# Mutating a minibinder against DNA protection during starvation protein

The target was the DNA protection during starvation protein from Alphaproteobacteria.

Target sequence: MAVALKGLTDNARKTSISELNARLADSIALALAVKQAHWNVKGRNFIAVHELFDALHNNLRADIDIFAERVQQLDGVAVGTAEKVAQGSTLKEYPTDLTKAEDHIRALCERYRDHGEKLRAAIDATDEAGDADTVDIFTAASRSVDKDLWFMESHLE

Starting binder sequence: GLTVREMTRIMVVFMFEKMRLKMDAERDGDYELAEELKQEMLDAIEEFRAFAKENGAEDLLEWVNHYERLLQ

In silico complex, binder last:
């Protein structure tokens, strides 16, 4: 079922689709990095960190669905295949040889920080283009990422 | 009863979710709710601590103490 979005220029629609697909690729890559950490974490407190990583993943999965659904609402194509994510994500490749919880948390924090910066840039781009609803979506994701980043960073004391 | 692993999952999920709600409340200026969530977390921390001691779960104690410090 096609949804008509009143008041949205064609340029704003295209800008929003482009930004949403870019952040979708980053979010999918980050979700896989969190799962890599979740599967491979070792050491003291690994059980608690294991559960934390799964909770972080759930938040990213929610963002992924929201971004993809917004693309569809804008009559775009949500792009989330592994090849396209690998080509399109801007995040630094996640190492596959980490085990210690602290090493995983540091690596995830670095990527969460980068993701948060790009979400804020997407807020600016979609605001300039005039798509307030997509601005709201990115703002919510940015706030969620910031809370999760803060929570992870607290474990590095 | 619950295993150490099951209780650890419950503790982590509870604290993660409640902490995020507290952050939202503070951001929205609902300081009464934020204080209620803080007290709920502190009460749960004492229950988690007692469980950890009873079951010899030293790693869980470290995690519980961490959350208590975050609330100070």
């Amino acid at each position: 079922m096609a949804v008509a979005l009143k008041g949205l220029t064609d340029n704003a629609r295209k800008t929003s689709i482009s930004e949403l697909n870019a952040r979708l690729a980053d979010s999918i890559a980050l979700a896989l990095a969190v799962k890599q950490a979740h599967w491979n974490v070792k050491g003291r407190n690994f059980i608690a960190v294991h559960e934390l990583f799964d909770a972080l993943h759930n938040n990213l999965r929610a963002d992924i669905d929201i971004f993809a659904e917004r693309v569809q609402q804008l009559d775009g194509v949500a792009v989330g295949t592994a090849e396209k994510v690998a080509q399109g994500s801007t995040l630094k490749e996640y190492p596959t040889d980490l085990t210690k919880a602290e090493d995983h948390i540091r690596a995830l924090c670095e990527r969460y920080r980068d993701h948060g910066e790009k979400l804020r840039a997407a807020i600016d781009a979609t605001d300039e283009a005039g798509d307030a609803d997509t601005v709201d979506i990115f703002t919510a994701a940015s706030r969620s990422v910031d809370k999760d980043l803060w929570f992870m960073e607290s474990h590095l004391e | 009863g619950l295993t150490v692993r099951e209780m650890t999952r419950i503790m982590v999920v509870f604290m993660f979710e409640k902490m995020r709600l507290k952050m939202d409340a503070e951001r929205d200026g609902d300081y009464e709710l934020a204080e209620e969530l803080k007290q709920e977390m502190l009460d749960a921390i004492e229950e988690f601590r007692a469980f950890a001691k009873e079951n010899g779960a030293e790693d869980l104690l470290e995690w519980v103490n961490h959350y208590e410090r975050l609330l100070q």

All structures and outcomes here were computed from predictions of the binding interface, and none was measured.

Round 1. His66→Ser shortened a residue on the binder's third helix that had hydrogen-bonded to target Ser154 and rested against both Ser154 and His155. As a result of the mutation, predicted affinity decreased. Serine made no lasting contact, and binder Trp63 lost touch with target Val49 and His155, although binder Tyr67 now met His155. Serine was probably too short to span the gap that the histidine ring had filled.

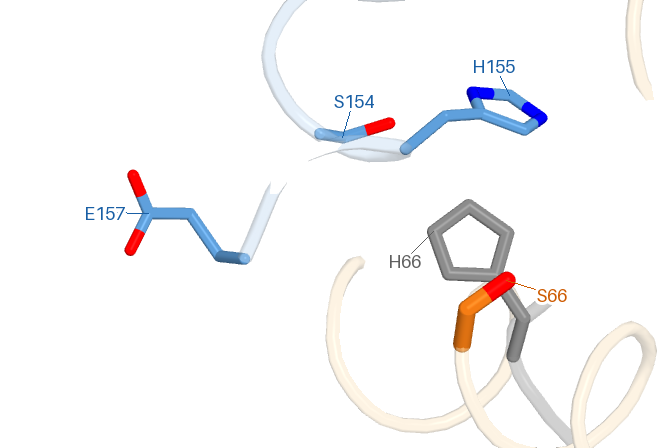
His66→Ser is shown with the old side chain in gray, the new one in orange, and target Ser154, His155 and Glu157 in blue. Here and below, any dashes link polar atoms that lie close in one sampled model; the description keeps to bonds found in a majority of the models.

Round 2. Arg20→Glu and His66→Val were made together. Arg20, on the binder's first helix, had formed a salt bridge with target Asp148 and a hydrogen bond with Ser144, close to the like charge of Lys147; binder His66 had lain against target Ser154 and His155. The variant was predicted to bind far less tightly than the running best, still the starting design. It could not be placed reliably on the target, so its contacts were unknown. Repulsion between glutamate and target Asp148 was plausible, but neither mutation could be blamed individually.

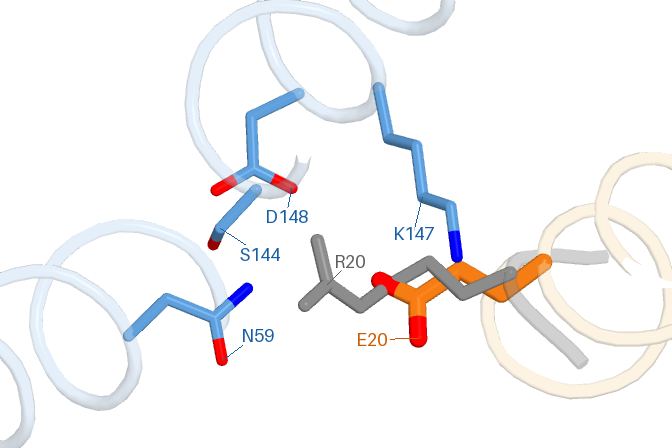
Arg20→Glu is shown with target Ser144, Lys147 and Asp148.

Round 3. Arg20→Gln put a neutral amide in place of the arginine that had reached target Ser144 and Asp148. Introduced into this binder, it was a setback for predicted binding. Glutamine hydrogen-bonded to target Asp148 and leaned on Lys147, but the salt bridge and the bond to Ser144 were gone. Salt bridges from binder Asp24 to target Arg143 and from binder Asp59 to target Arg44 also disappeared. A neutral hydrogen bond apparently could not stand in for the charge pair.

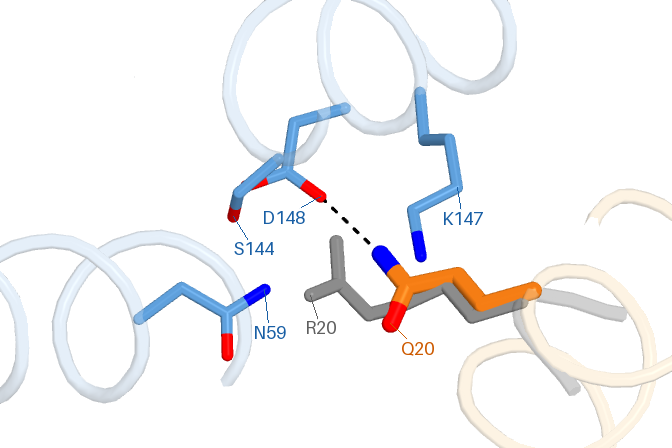
Arg20→Gln is shown with target Ser144, Lys147 and Asp148.

Round 4. Tyr67→Phe removed the hydroxyl from a third-helix ring that had sat against target Phe151. The variant showed essentially unchanged binding in the prediction and was not kept. Phenylalanine preserved the contact, and binder His66 gained a hydrogen bond to target His155. The hydroxyl seemed dispensable in this design.

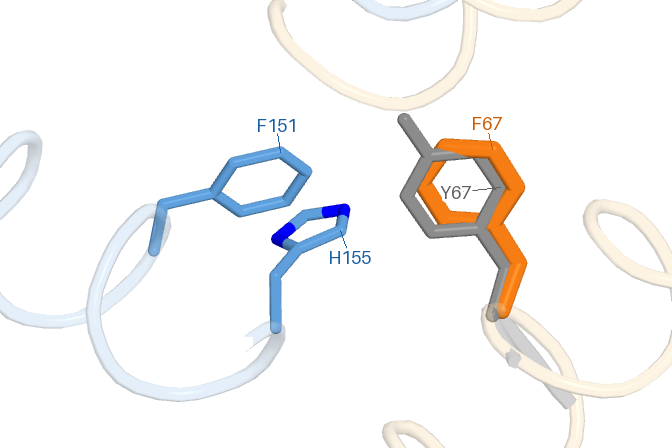
Tyr67→Phe is shown with target Phe151 and His155.

Round 5. Met15→Ile altered a first-helix residue that had made no consistent contact with the target. With the running best as reference, predicted affinity increased, and the mutation was carried forward. Isoleucine settled against target Phe151. Being branched and less flexible than methionine, it may have offered that aromatic ring a steadier hydrophobic surface.

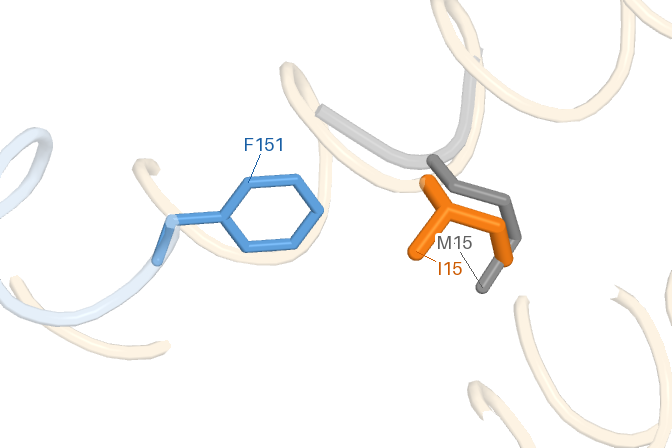
Met15→Ile is shown with target Phe151.

Round 6. Tyr67→Trp enlarged a ring that, in the new running best, had touched target Phe151 and hydrogen-bonded to His155. Predicted affinity roughly held, and tyrosine stayed. Tryptophan only grazed those target residues. With phenylalanine also tolerated, the position appeared to accept different aromatic rings without rewarding extra size.

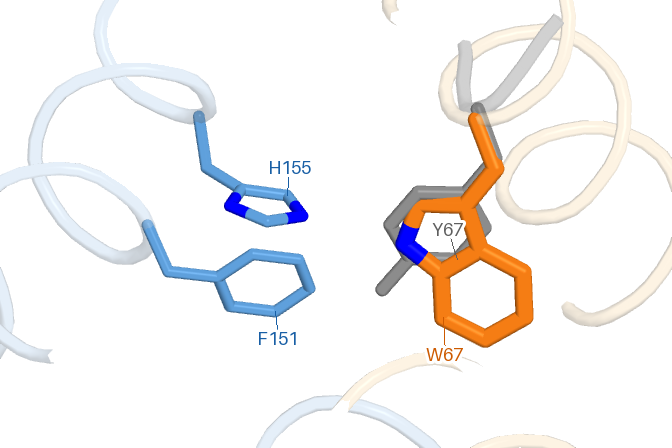
Tyr67→Trp is shown with target Phe151 and His155.

Round 7. Leu70→Ala trimmed a residue near the end of the third helix that had rested on target Ser154. Taken alone, the variant was expected to bind less tightly than the running best. Alanine no longer held contact with the target, and new contacts from binder Asp59 and Leu60 to target Asn45 evidently did not compensate. Leucine's nonpolar bulk probably helped cover this edge of the site.

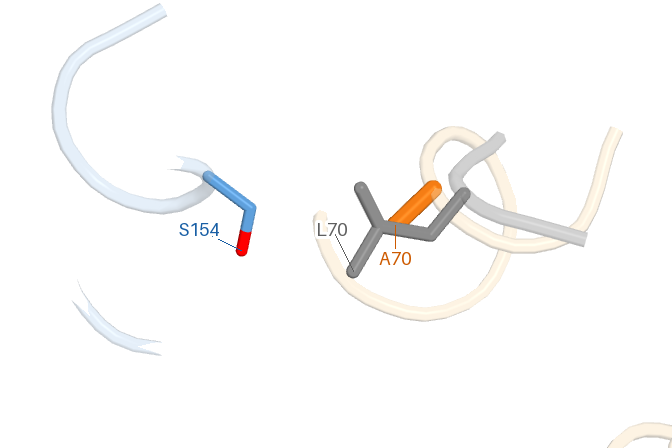
Leu70→Ala is shown with target Ser154.

Round 8. Asp24→Tyr replaced a first-helix carboxylate that had lain against target Lys147 in a salt bridge. In this binder, it was a large setback for modelled binding. No dependable arrangement of the complex emerged, leaving no contacts to inspect. Losing the negative charge beside the lysine, or adding a bulky ring there, could have been responsible.

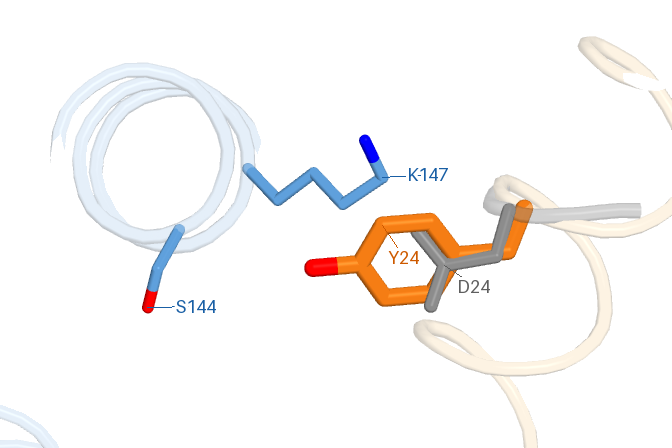
Asp24→Tyr is shown with target Ser144 and Lys147.

Round 9. Arg27→Tyr came with Lys53→Ile. On the binder's first helix, Arg27 had pressed against target Arg143 despite their shared positive charge, while Lys53, on its second helix, had no regular target partner. The variant showed better predicted binding, and both mutations joined the running best. Tyrosine kept the contact with target Arg143, and isoleucine still made none. Elsewhere, binder Trp63 and His66 gained hydrogen bonds and Leu70 reached target Phe151, while binder Arg9 lost its salt bridge to target Glu51. Relief of charge repulsion was a likely contributor, but neither mutation was tested alone.

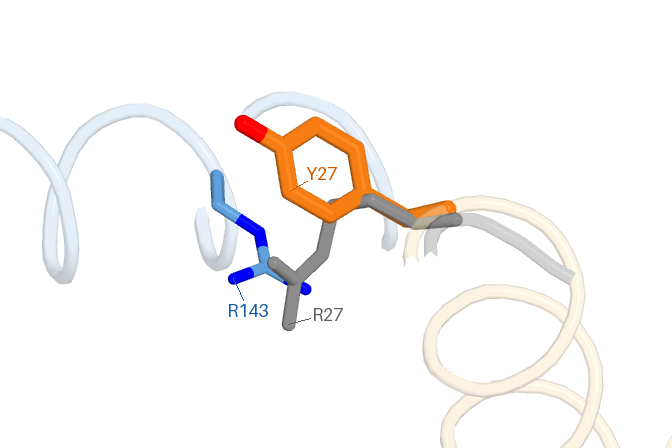
Arg27→Tyr is shown with target Arg143.

Round 10. Arg20→Leu was paired with Trp63→Leu. The arginine had engaged target Ser144, Lys147 and Asp148; the third-helix tryptophan had hydrogen-bonded to target Asn45 and covered Ala48, Val49 and His155. Relative to the running best, computed affinity fell sharply. Binder Leu20 touched only target Lys147, and binder Leu63 merely brushed target Ala48 and His155. Losing the arginine's polar bonds fitted the result of round 3, although the cost could not be divided between the mutations.

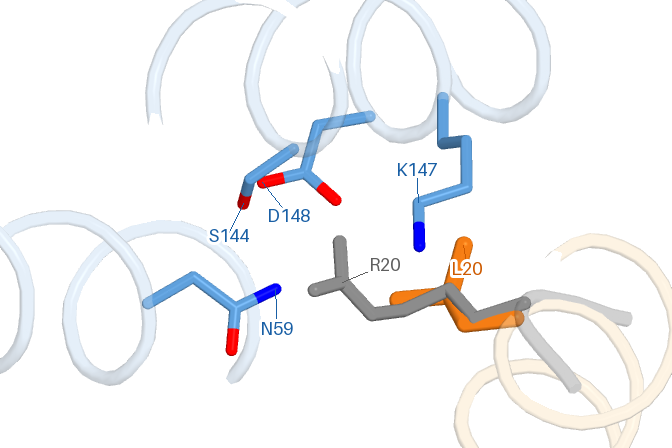
Arg20→Leu is shown with target Ser144, Lys147 and Asp148.

Round 11. His66→Tyr placed a larger ring where histidine had hydrogen-bonded to the backbone of target Ser154. As a result, predicted affinity decreased. Tyrosine kept that bond and also packed against and hydrogen-bonded to target His155, while binder Leu70 lost contact with target Trp150. The contacts did not clearly explain the decline, though the larger ring may have disturbed neighbouring packing.

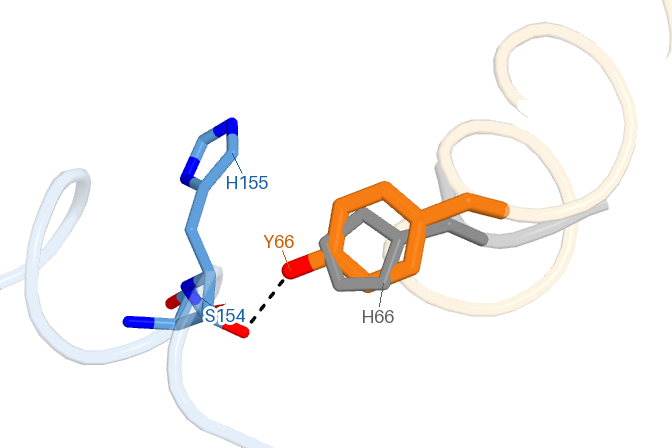
His66→Tyr is shown with target Ser154 and His155.

Round 12. Glu62→Gln and Trp63→Ser changed adjacent third-helix residues. The glutamate had formed a salt bridge with target Arg44, and the tryptophan had contacted target Asn45, Ala48, Val49 and His155. The variant was predicted to bind about as tightly as the running best and was not adopted. Glutamine hydrogen-bonded to target Asn45, serine scarcely reached target Ala48, and binder Leu70 lost contact with target Trp150 and Phe151. The lost packing may have mattered little, or gains such as the glutamine's bond may have offset it.

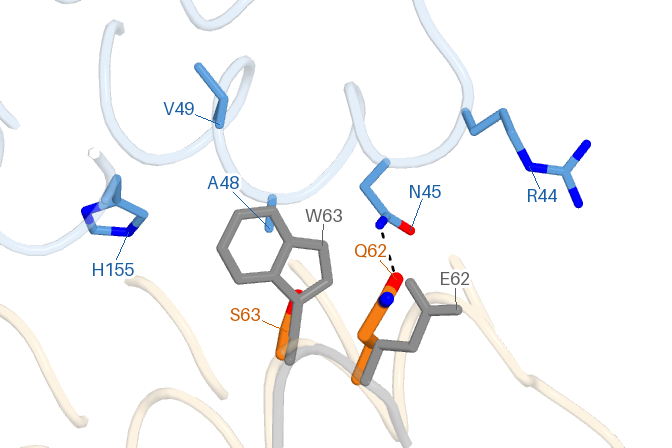
Glu62→Gln and Trp63→Ser are shown with target Arg44, Asn45, Ala48, Val49 and His155.

Round 13. Glu62→Tyr exchanged the same salt-bridge partner of target Arg44 for an aromatic residue. Introduced into this binder, it improved predicted binding and was carried forward. Tyrosine lay against target Asn45, binder Arg9 regained its salt bridge to target Glu51, and binder His66 again touched target His155. Both binder positions 59 and 62 lost their salt bridges to target Arg44, suggesting that packing was worth more than charge pairing in this region.

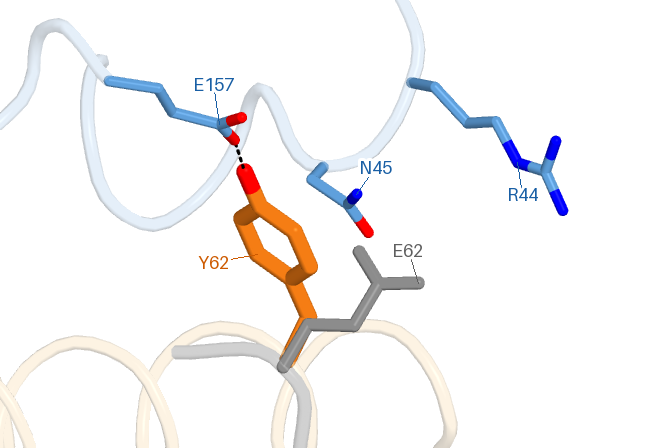
Glu62→Tyr is shown with target Arg44, Asn45 and Glu157.

Round 14. His66→Gln substituted a flexible amide for the ring that had bonded to the backbone of target Ser154 and rested on His155. The variant showed poorer binding in the prediction. Glutamine found no stable partner. Together with the serine and tyrosine results, this suggested that histidine's particular size and shape mattered, beyond its ability to hydrogen-bond.

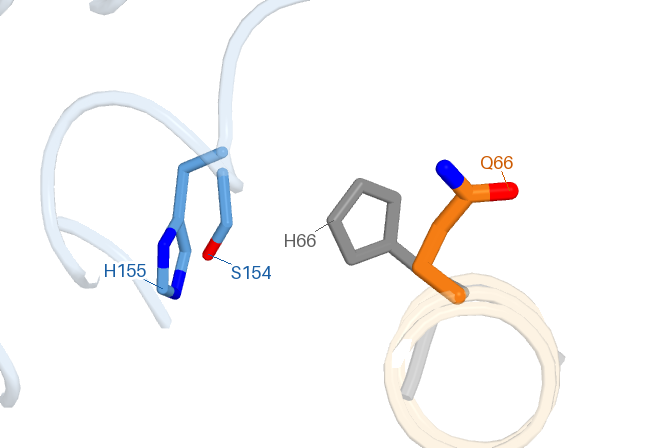
His66→Gln is shown with target Ser154 and His155.

Round 15. Arg20→Tyr put an aromatic ring where arginine had bonded to target Ser144 and Asp148 alongside Lys147. Against the running best, modelled affinity decreased greatly. Tyrosine hydrogen-bonded to target Ser144 and packed against it and Lys147, but the salt bridge was lost, as was the contact of binder Phe16 with target Asp148. The missing positive charge again seemed important, perhaps compounded by the ring's bulk.

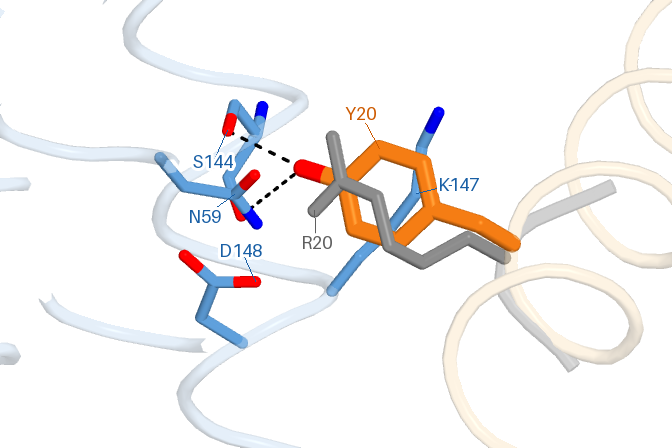
Arg20→Tyr is shown with target Ser144, Lys147 and Asp148.

Round 16. Leu70→Arg introduced a charge where leucine had nestled against target Trp150, Phe151 and Ser154. As a result, predicted affinity dropped. Arginine still touched target Ser154 and formed a salt bridge with Glu157, but it left both aromatic rings. As with alanine, the loss of hydrophobic packing probably outweighed what was gained.

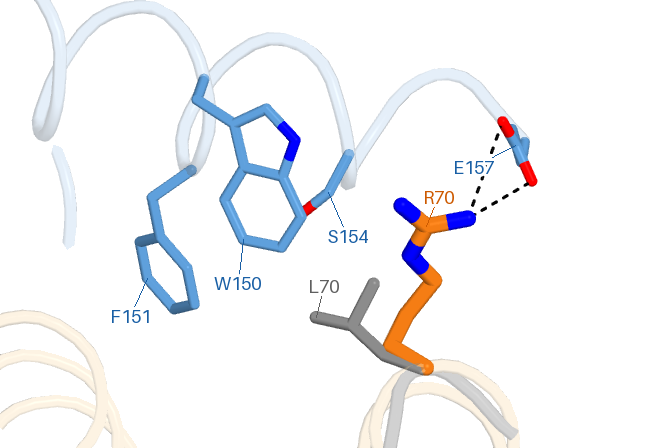
Leu70→Arg is shown with target Trp150, Phe151, Ser154 and Glu157.

The best design overall came from round 13 and carried Met15→Ile, Arg27→Tyr, Lys53→Ile and Glu62→Tyr. It was predicted to bind far better than the starting design, with a confidently modelled interface.

Final binder sequence: GLTVREMTRIMVVFIFEKMRLKMDAEYDGDYELAEELKQEMLDAIEEFRAFAIENGAEDLLYWVNHYERLLQ

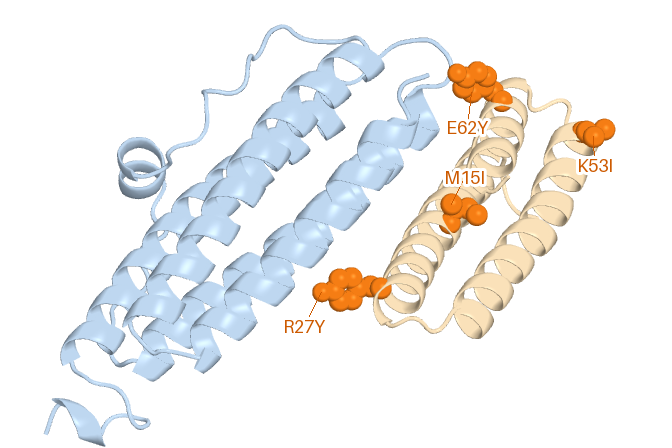
The final complex is shown with the target in pale blue, the binder in pale orange, and the side chains that differ from the start as orange spheres.

The predictions favored a binder that surrounded target Trp150 and Phe151 with hydrophobic side chains, supplied here by binder Ile15, Phe16, Met19, Met23, Tyr67 and Leu70. Isoleucine outperformed methionine at position 15, leucine outperformed alanine and arginine at 70, and each aromatic tried served at 67. Binder Thr8, Arg9 and Val12 extended the interface over target Ile47, Ala48, Glu51 and Leu52, but were never varied.

Around this core, the predictions favored binder Arg20 opposite target Asp148, binder Asp24 beside target Arg143 and Lys147, and binder His66 against target Ser154 and His155. Tyrosine suited binder position 62, by the target's Asn45 loop, and possibly position 27, where it was tested only with Lys53→Ile. Binder Trp63 made broad contact without being shown to be essential. The changes to avoid, by these predictions, were removing the positive charge at binder position 20, putting a bulky neutral ring at 24, replacing the histidine at 66, and shrinking or charging the leucine at 70.